Researcher: Which surface does this nanobody cover on FlaG, a flagellar biosynthesis protein from an unclassified Thermofilum?

The target sequence is: MLAYIWIIGYQGTLTQQASAQQLQERIKIEAVGYSGTNLDVYIRNIGDIQVTIDAVYVINPDGSVNNYVSSLGATLTPGQMGTIQVSGVTLTAGNTYVVKVVTAKGTEATYTWTYRT

The starting nanobody is: DVQLVESGGGLVQPGGSLRLSCAASGRTFSDYIMGWFRQAPGKEREFVVAITDRGITLDAVSLEGRFTISRDNAKNTVYLQINSLRPEDTAVYYCASLKPVYGELTDFDDEDNYWGQGTLVTVSS

The predicted pose of the binder on its target:
Amino acid sequence: MLAYIWIIGYQGTLTQQASAQQLQERIKIEAVGYSGTNLDVYIRNIGDIQVTIDAVYVINPDGSVNNYVSSLGATLTPGQMGTIQVSGVTLTAGNTYVVKVVTAKGTEATYTWTYRT
Amino acid sequence: DVQLVESGGGLVQPGGSLRLSCAASGRTFSDYIMGWFRQAPGKEREFVVAITDRGITLDAVSLEGRFTISRDNAKNTVYLQINSLRPEDTAVYYCASLKPVYGELTDFDDEDNYWGQGTLVTVSS
């Protein structure tokens, strides 16, 4: 009877995790600049592989989203710097905001910043 | 049409200082990011330093403060102060400008940015 047990688990696909070959995405938010309606976000690829930036969020002190851009599909090669503008941003002086950048692969970088006039 | 013209390059001894200028004509660049790049013989162009329209400076990490950028919007001019010059600083120095765009990445090293023709800095050993 035991010889008829399907040992699917022993003959199952051994999934070799390919993550050991994967270079880590590394991005840094270098600065932000607020014009009273627009927030410019300066981003550097500090890693060794190309990244694709998907979204930028501006997050209020209470955790809600002030505004954002998404579906950017924007690439940075290693060592490259770029800027992405988020429009329609209303900030209050003295408040601390979080800027979050997300890549297509899900890598996140955050930048905590207190707006001062 | 828009032109960026670098000046102030020349021959300097190691340890010396030099101030480069970049004058813009044809439009006002007060709301542009202005930057300096350099290209040494046989090497790719590399980022040196930039200053945003809000006065925020962004440095190449490897240069560790020897390069200081400033801007004078009334003169539509950007300056690069180079201190403690070394032989490896020998390069053609380029001024560039770019403007952030909503919902798009603006790459600092994009060939479609506005670029000057360059000014040569030579540091003799």

Modeller: It covers mostly β-strands. Numbering sequentially along each chain, the binder's CDR1 and CDR2 meet target Tyr42, while CDR3 runs along target Met81 to Ser87. All structures and outcomes here are computed, by evaluating modelled interfaces, and none is measured.

Researcher: What does the swap F108H do in CDR3?

Modeller: It is predicted to be strongly deleterious. Binder Phe108 lies against target Tyr42, Met81, Gly82 and Thr83, with a backbone hydrogen bond to Met81. The variant has no reliable placement, perhaps because histidine is too polar for this patch.

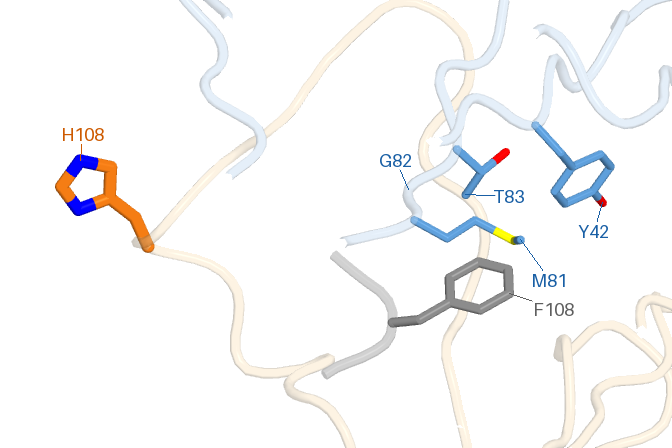
F108H on the earlier design's pose, with the old side chain gray, the new one orange, and target Tyr42, Met81, Gly82 and Thr83 blue. Here and below, any dashes link polar atoms that lie close in one sampled model; the text follows the consensus of the predictions, so the two can differ.

Researcher: And its neighbour, D107L?

Modeller: That is predicted to be strongly beneficial and becomes the baseline. Aspartate only grazes target Gln80, Met81 and Gly82. Leucine rests against Gln80, and binder Asp109 now also contacts and hydrogen-bonds to that glutamine. A nonpolar side chain may help seat this stretch.

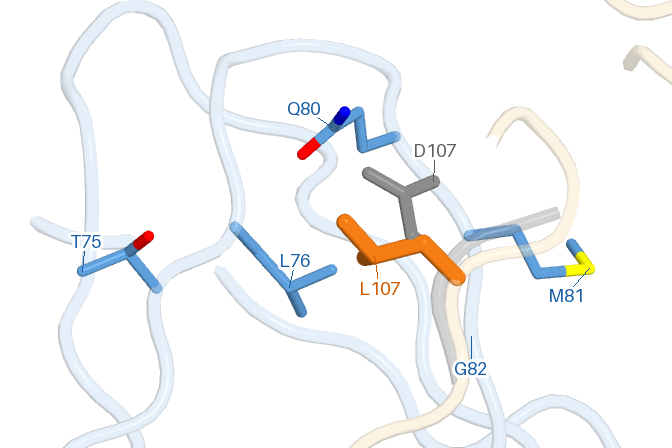
D107L with target Gln80, Met81 and Gly82.

Researcher: What about T52L in CDR2?

Modeller: The swap is predicted to be deleterious. Both side chains touch target Tyr42, and the variant even adds a contact from binder Leu58 to target Glu30 and a backbone hydrogen bond from binder Tyr102 to target Gln85. The contacts do not explain the decline.

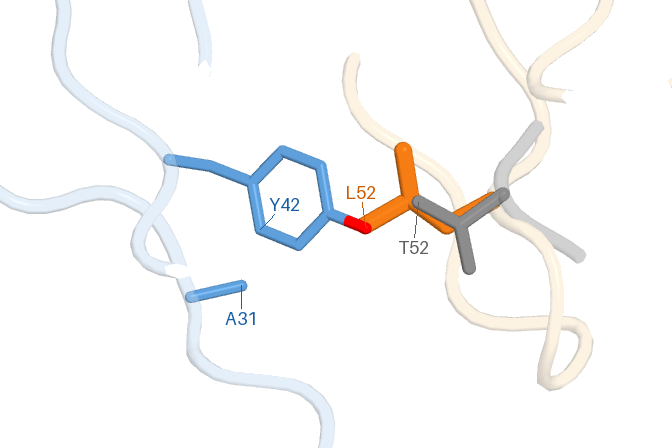
T52L with target Ala31 and Tyr42.

Researcher: How do Y102D and G103D fare together in CDR3?

Modeller: The pair is predicted to be strongly deleterious. In the baseline, Tyr102 touches target Val69 and Ser87, and Gly103 pairs its backbone with target Gln85. The variant's position is uncertain. Adjacent negative charges or the loss of glycine's flexibility could be responsible.

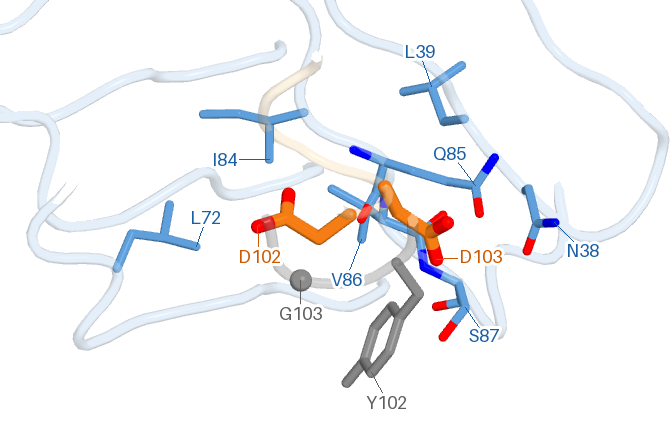
Y102D and G103D on the earlier design's pose, with target Gln85, Val86 and Ser87.

Researcher: What if the swap is F108Y?

Modeller: It is predicted to be strongly deleterious. Tyrosine adds only a hydroxyl, yet no dependable binding arrangement emerges. The site between target Tyr42 and Met81 may lack room or a partner for that polar group.

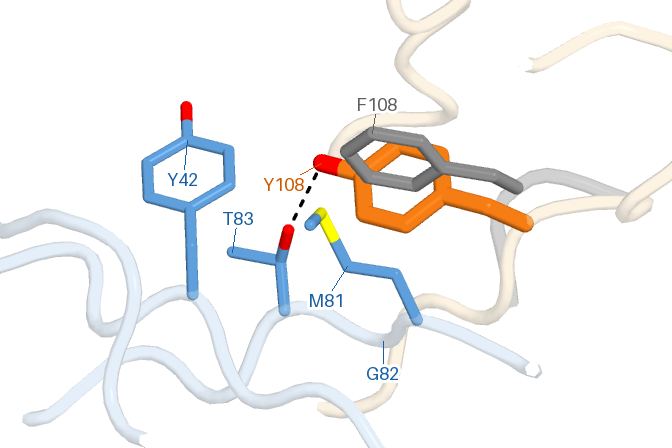
F108Y with target Tyr42, Met81, Gly82 and Thr83.

Researcher: And P100L, earlier in CDR3?

Modeller: This too is predicted to be strongly deleterious. Proline sits against target Asp40, Thr83 and Gln85, whereas leucine merely brushes Thr83. Binder Tyr102 also loses target Val69, and binder Leu105 loses target Ile84, suggesting that proline shapes the loop.

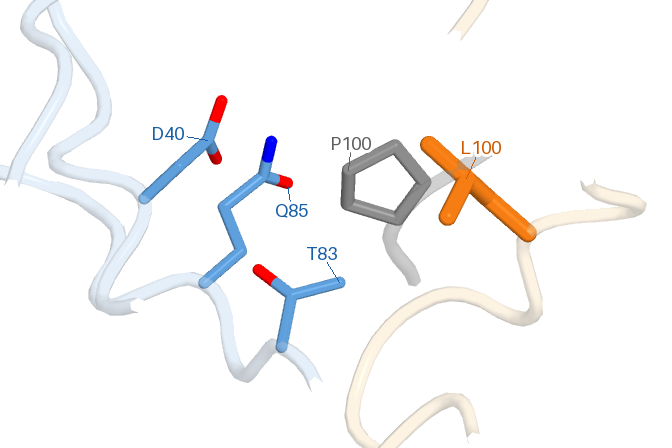
P100L with target Asp40, Thr83 and Gln85.

Researcher: What happens with T106P in that loop?

Modeller: The effect is predicted to be strongly deleterious. The backbone hydrogen bond to target Thr83 survives, and proline adds contact there. However, binder Pro100 loses target Gln85 and binder Leu107 loses target Gln80, so the ring may distort the loop.

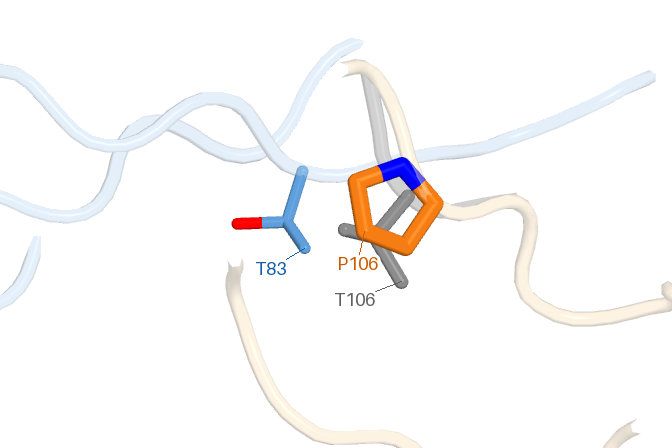
T106P with target Thr83.

Researcher: How about F108L?

Modeller: Leucine is predicted to be deleterious, though less so than histidine or tyrosine. It keeps the backbone bond to target Met81 and touches Met81 and Gly82, but misses Tyr42 and Thr83. The patch seems to favor a full nonpolar ring.

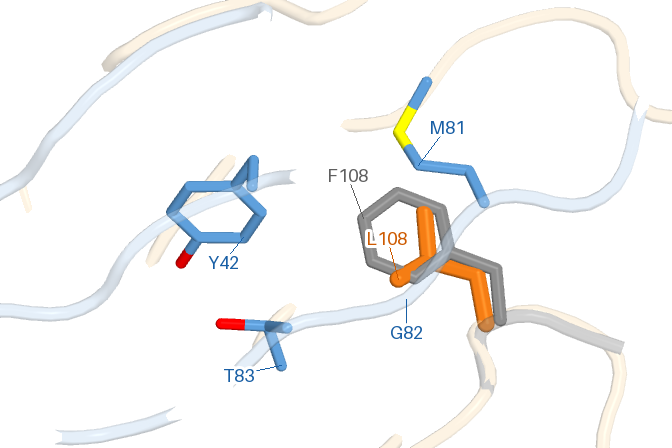
F108L with target Tyr42, Met81, Gly82 and Thr83.

Researcher: What does Y102T do?

Modeller: It is predicted to be beneficial and joins D107L in the baseline. Threonine gives up tyrosine's contact with target Val69, keeps Ser87 and hydrogen-bonds to Gln85. That bond plausibly outweighs the lost packing.

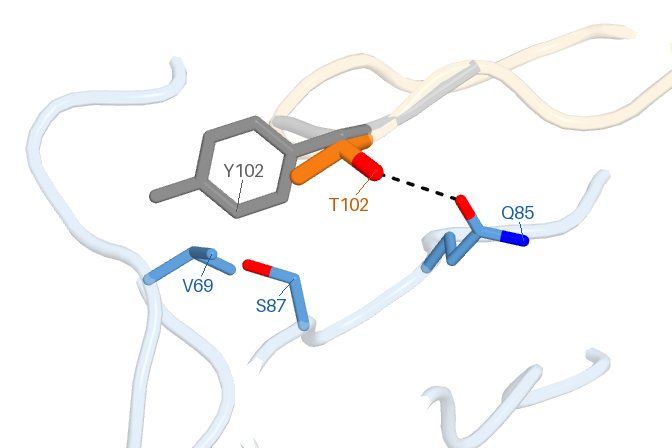
Y102T with target Val69, Gln85 and Ser87.

Researcher: And E104V with T106V, both in CDR3?

Modeller: Together they are predicted to be beneficial, and both enter the baseline. Position 104 remains only loosely near target Leu72, Thr83 and Ile84, while 106 keeps its backbone bond to Thr83. Binder Pro100 loses target Gln85, but binder Val101 gains a backbone bond to it. Valine's preference for strands may help, though neither swap can be credited alone.

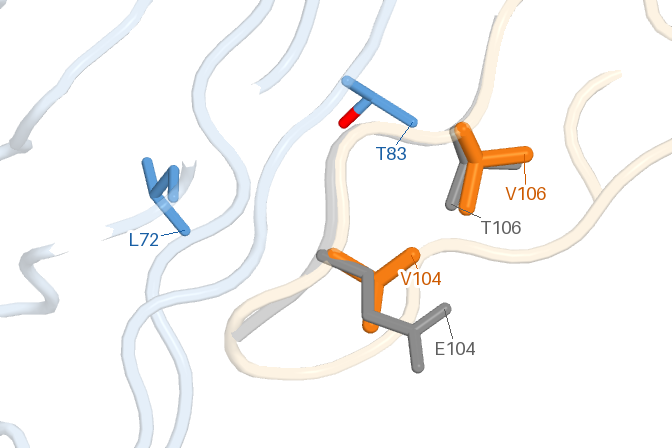
E104V and T106V with target Leu72 and Thr83.

Researcher: What about I33L in CDR1?

Modeller: That is predicted to be strongly deleterious. Both isomers touch target Tyr42, but binder Phe108 loses target Thr83. Isoleucine's branching may support the neighbouring packing, although the visible change is small for such an effect.

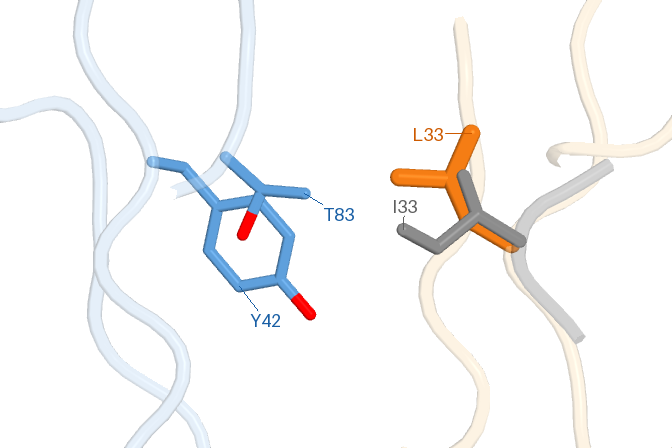
I33L with target Tyr42 and Thr83.

Researcher: And L98E, at the base of CDR3?

Modeller: The variant is predicted to be strongly deleterious. Leucine hardly reaches target Thr83, and glutamate makes no persistent target contact. Although binder Arg54 gains target Ser35, binder Val101 loses its bond to Gln85, and binder Phe108 leaves Tyr42 and Thr83. Leu98 probably braces the loop.

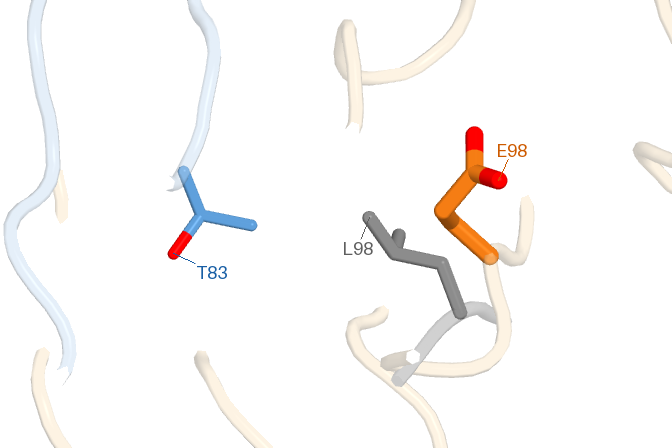
L98E with target Thr83.

Researcher: How does L58F in CDR2 fare with T102D?

Modeller: The combination is predicted to be deleterious. Phenylalanine keeps leucine's contacts with target Glu30, Tyr42 and Met81 and adds Ala31. Aspartate trades threonine's bond to target Gln85 for bonds to Ser87, and binder Leu105 gains target Thr83. Losing the Gln85 bond may matter, but the two effects cannot be separated.

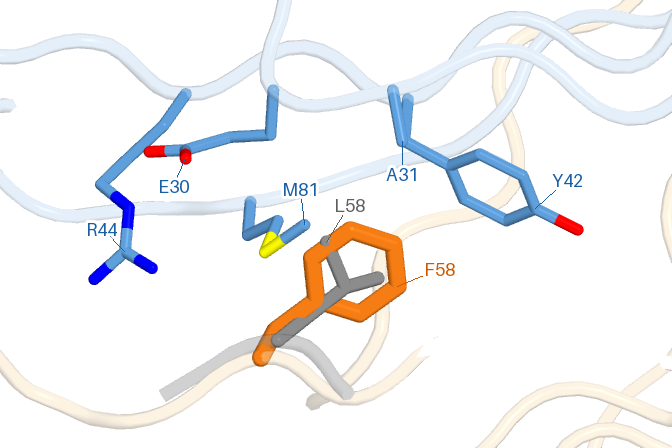
L58F with target Glu30, Ala31, Tyr42 and Met81.

Researcher: What about P100V?

Modeller: Valine is predicted to be deleterious. It keeps target Asp40 and Thr83 and adds Gln85, while binder Arg54 and Leu105 gain target Ser35 and Thr83, respectively. Yet binder Val101 loses its backbone bond to Gln85, and binder Thr102 leaves Ser87, again suggesting that proline positions its neighbours.

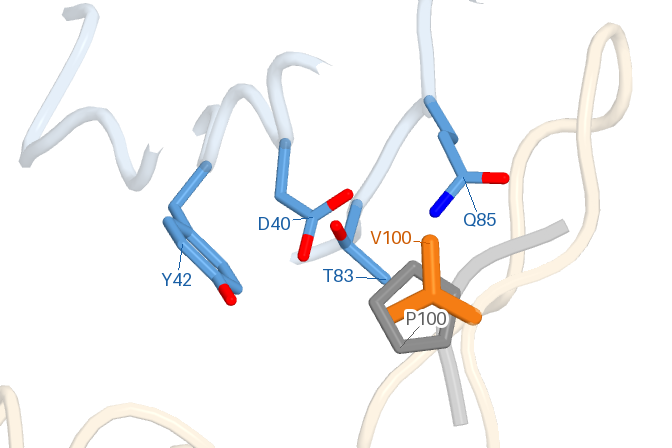
P100V with target Asp40, Thr83 and Gln85.

Researcher: And P100H with L105H?

Modeller: These swaps are predicted to be strongly deleterious. They replace both the proline and a leucine nestled against target Ala74, Leu76, Gly82 and Ile84, and the variant cannot be placed with confidence. Altered loop shape, polarity in a hydrophobic patch, or both could explain it.

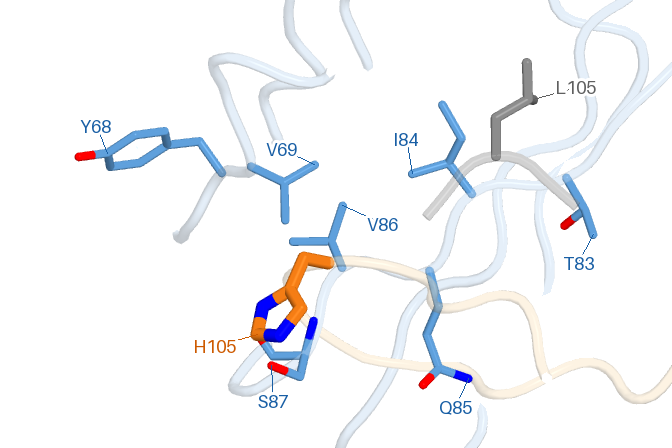
L105H on the earlier design's pose, with target Thr83, Ile84 and Gln85.

Researcher: Which design comes out best?

Modeller: The one carrying Y102T, E104V, T106V and D107L. Its interface is modelled with confidence, and it is predicted to be far better than the start.

Its sequence is: DVQLVESGGGLVQPGGSLRLSCAASGRTFSDYIMGWFRQAPGKEREFVVAITDRGITLDAVSLEGRFTISRDNAKNTVYLQINSLRPEDTAVYYCASLKPVTGVLVLFDDEDNYWGQGTLVTVSS

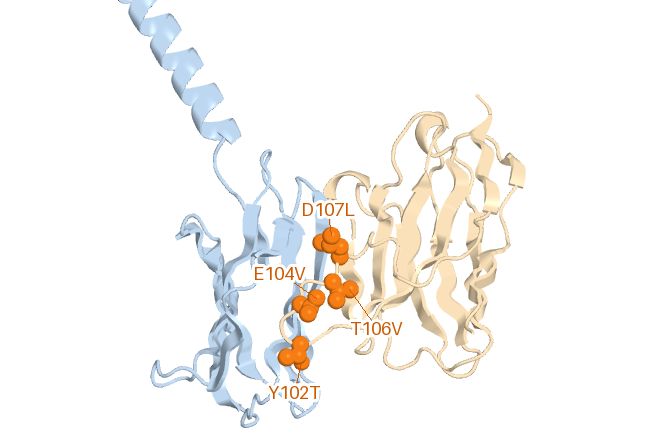
The final complex, with the target pale blue, the binder pale orange and the changed side chains as orange spheres.

Researcher: So what does this target want from a binder?

Modeller: The predictions favor a CDR3 that pairs with the target's strand, through backbone bonds from binder Val101 and Gly103 to Gln85, Val106 to Thr83, and Phe108 to Met81. They favor phenylalanine at 108, leucine at 107 beside target Gln80, small polar threonine at 102, and valines at 104 and 106 as a pair. Binder Leu105 covers a hydrophobic patch, while Ile33, Thr52 and Leu58 surround target Tyr42. Leu98 and Pro100 appear to hold the loop in shape.

The predictions disfavor polar rings at 108, charge at 98, aspartates at 102 and 103 together, proline at 106, leucine at 33 or 52, and replacing Pro100. Extra contacts alone do not guarantee better predicted binding.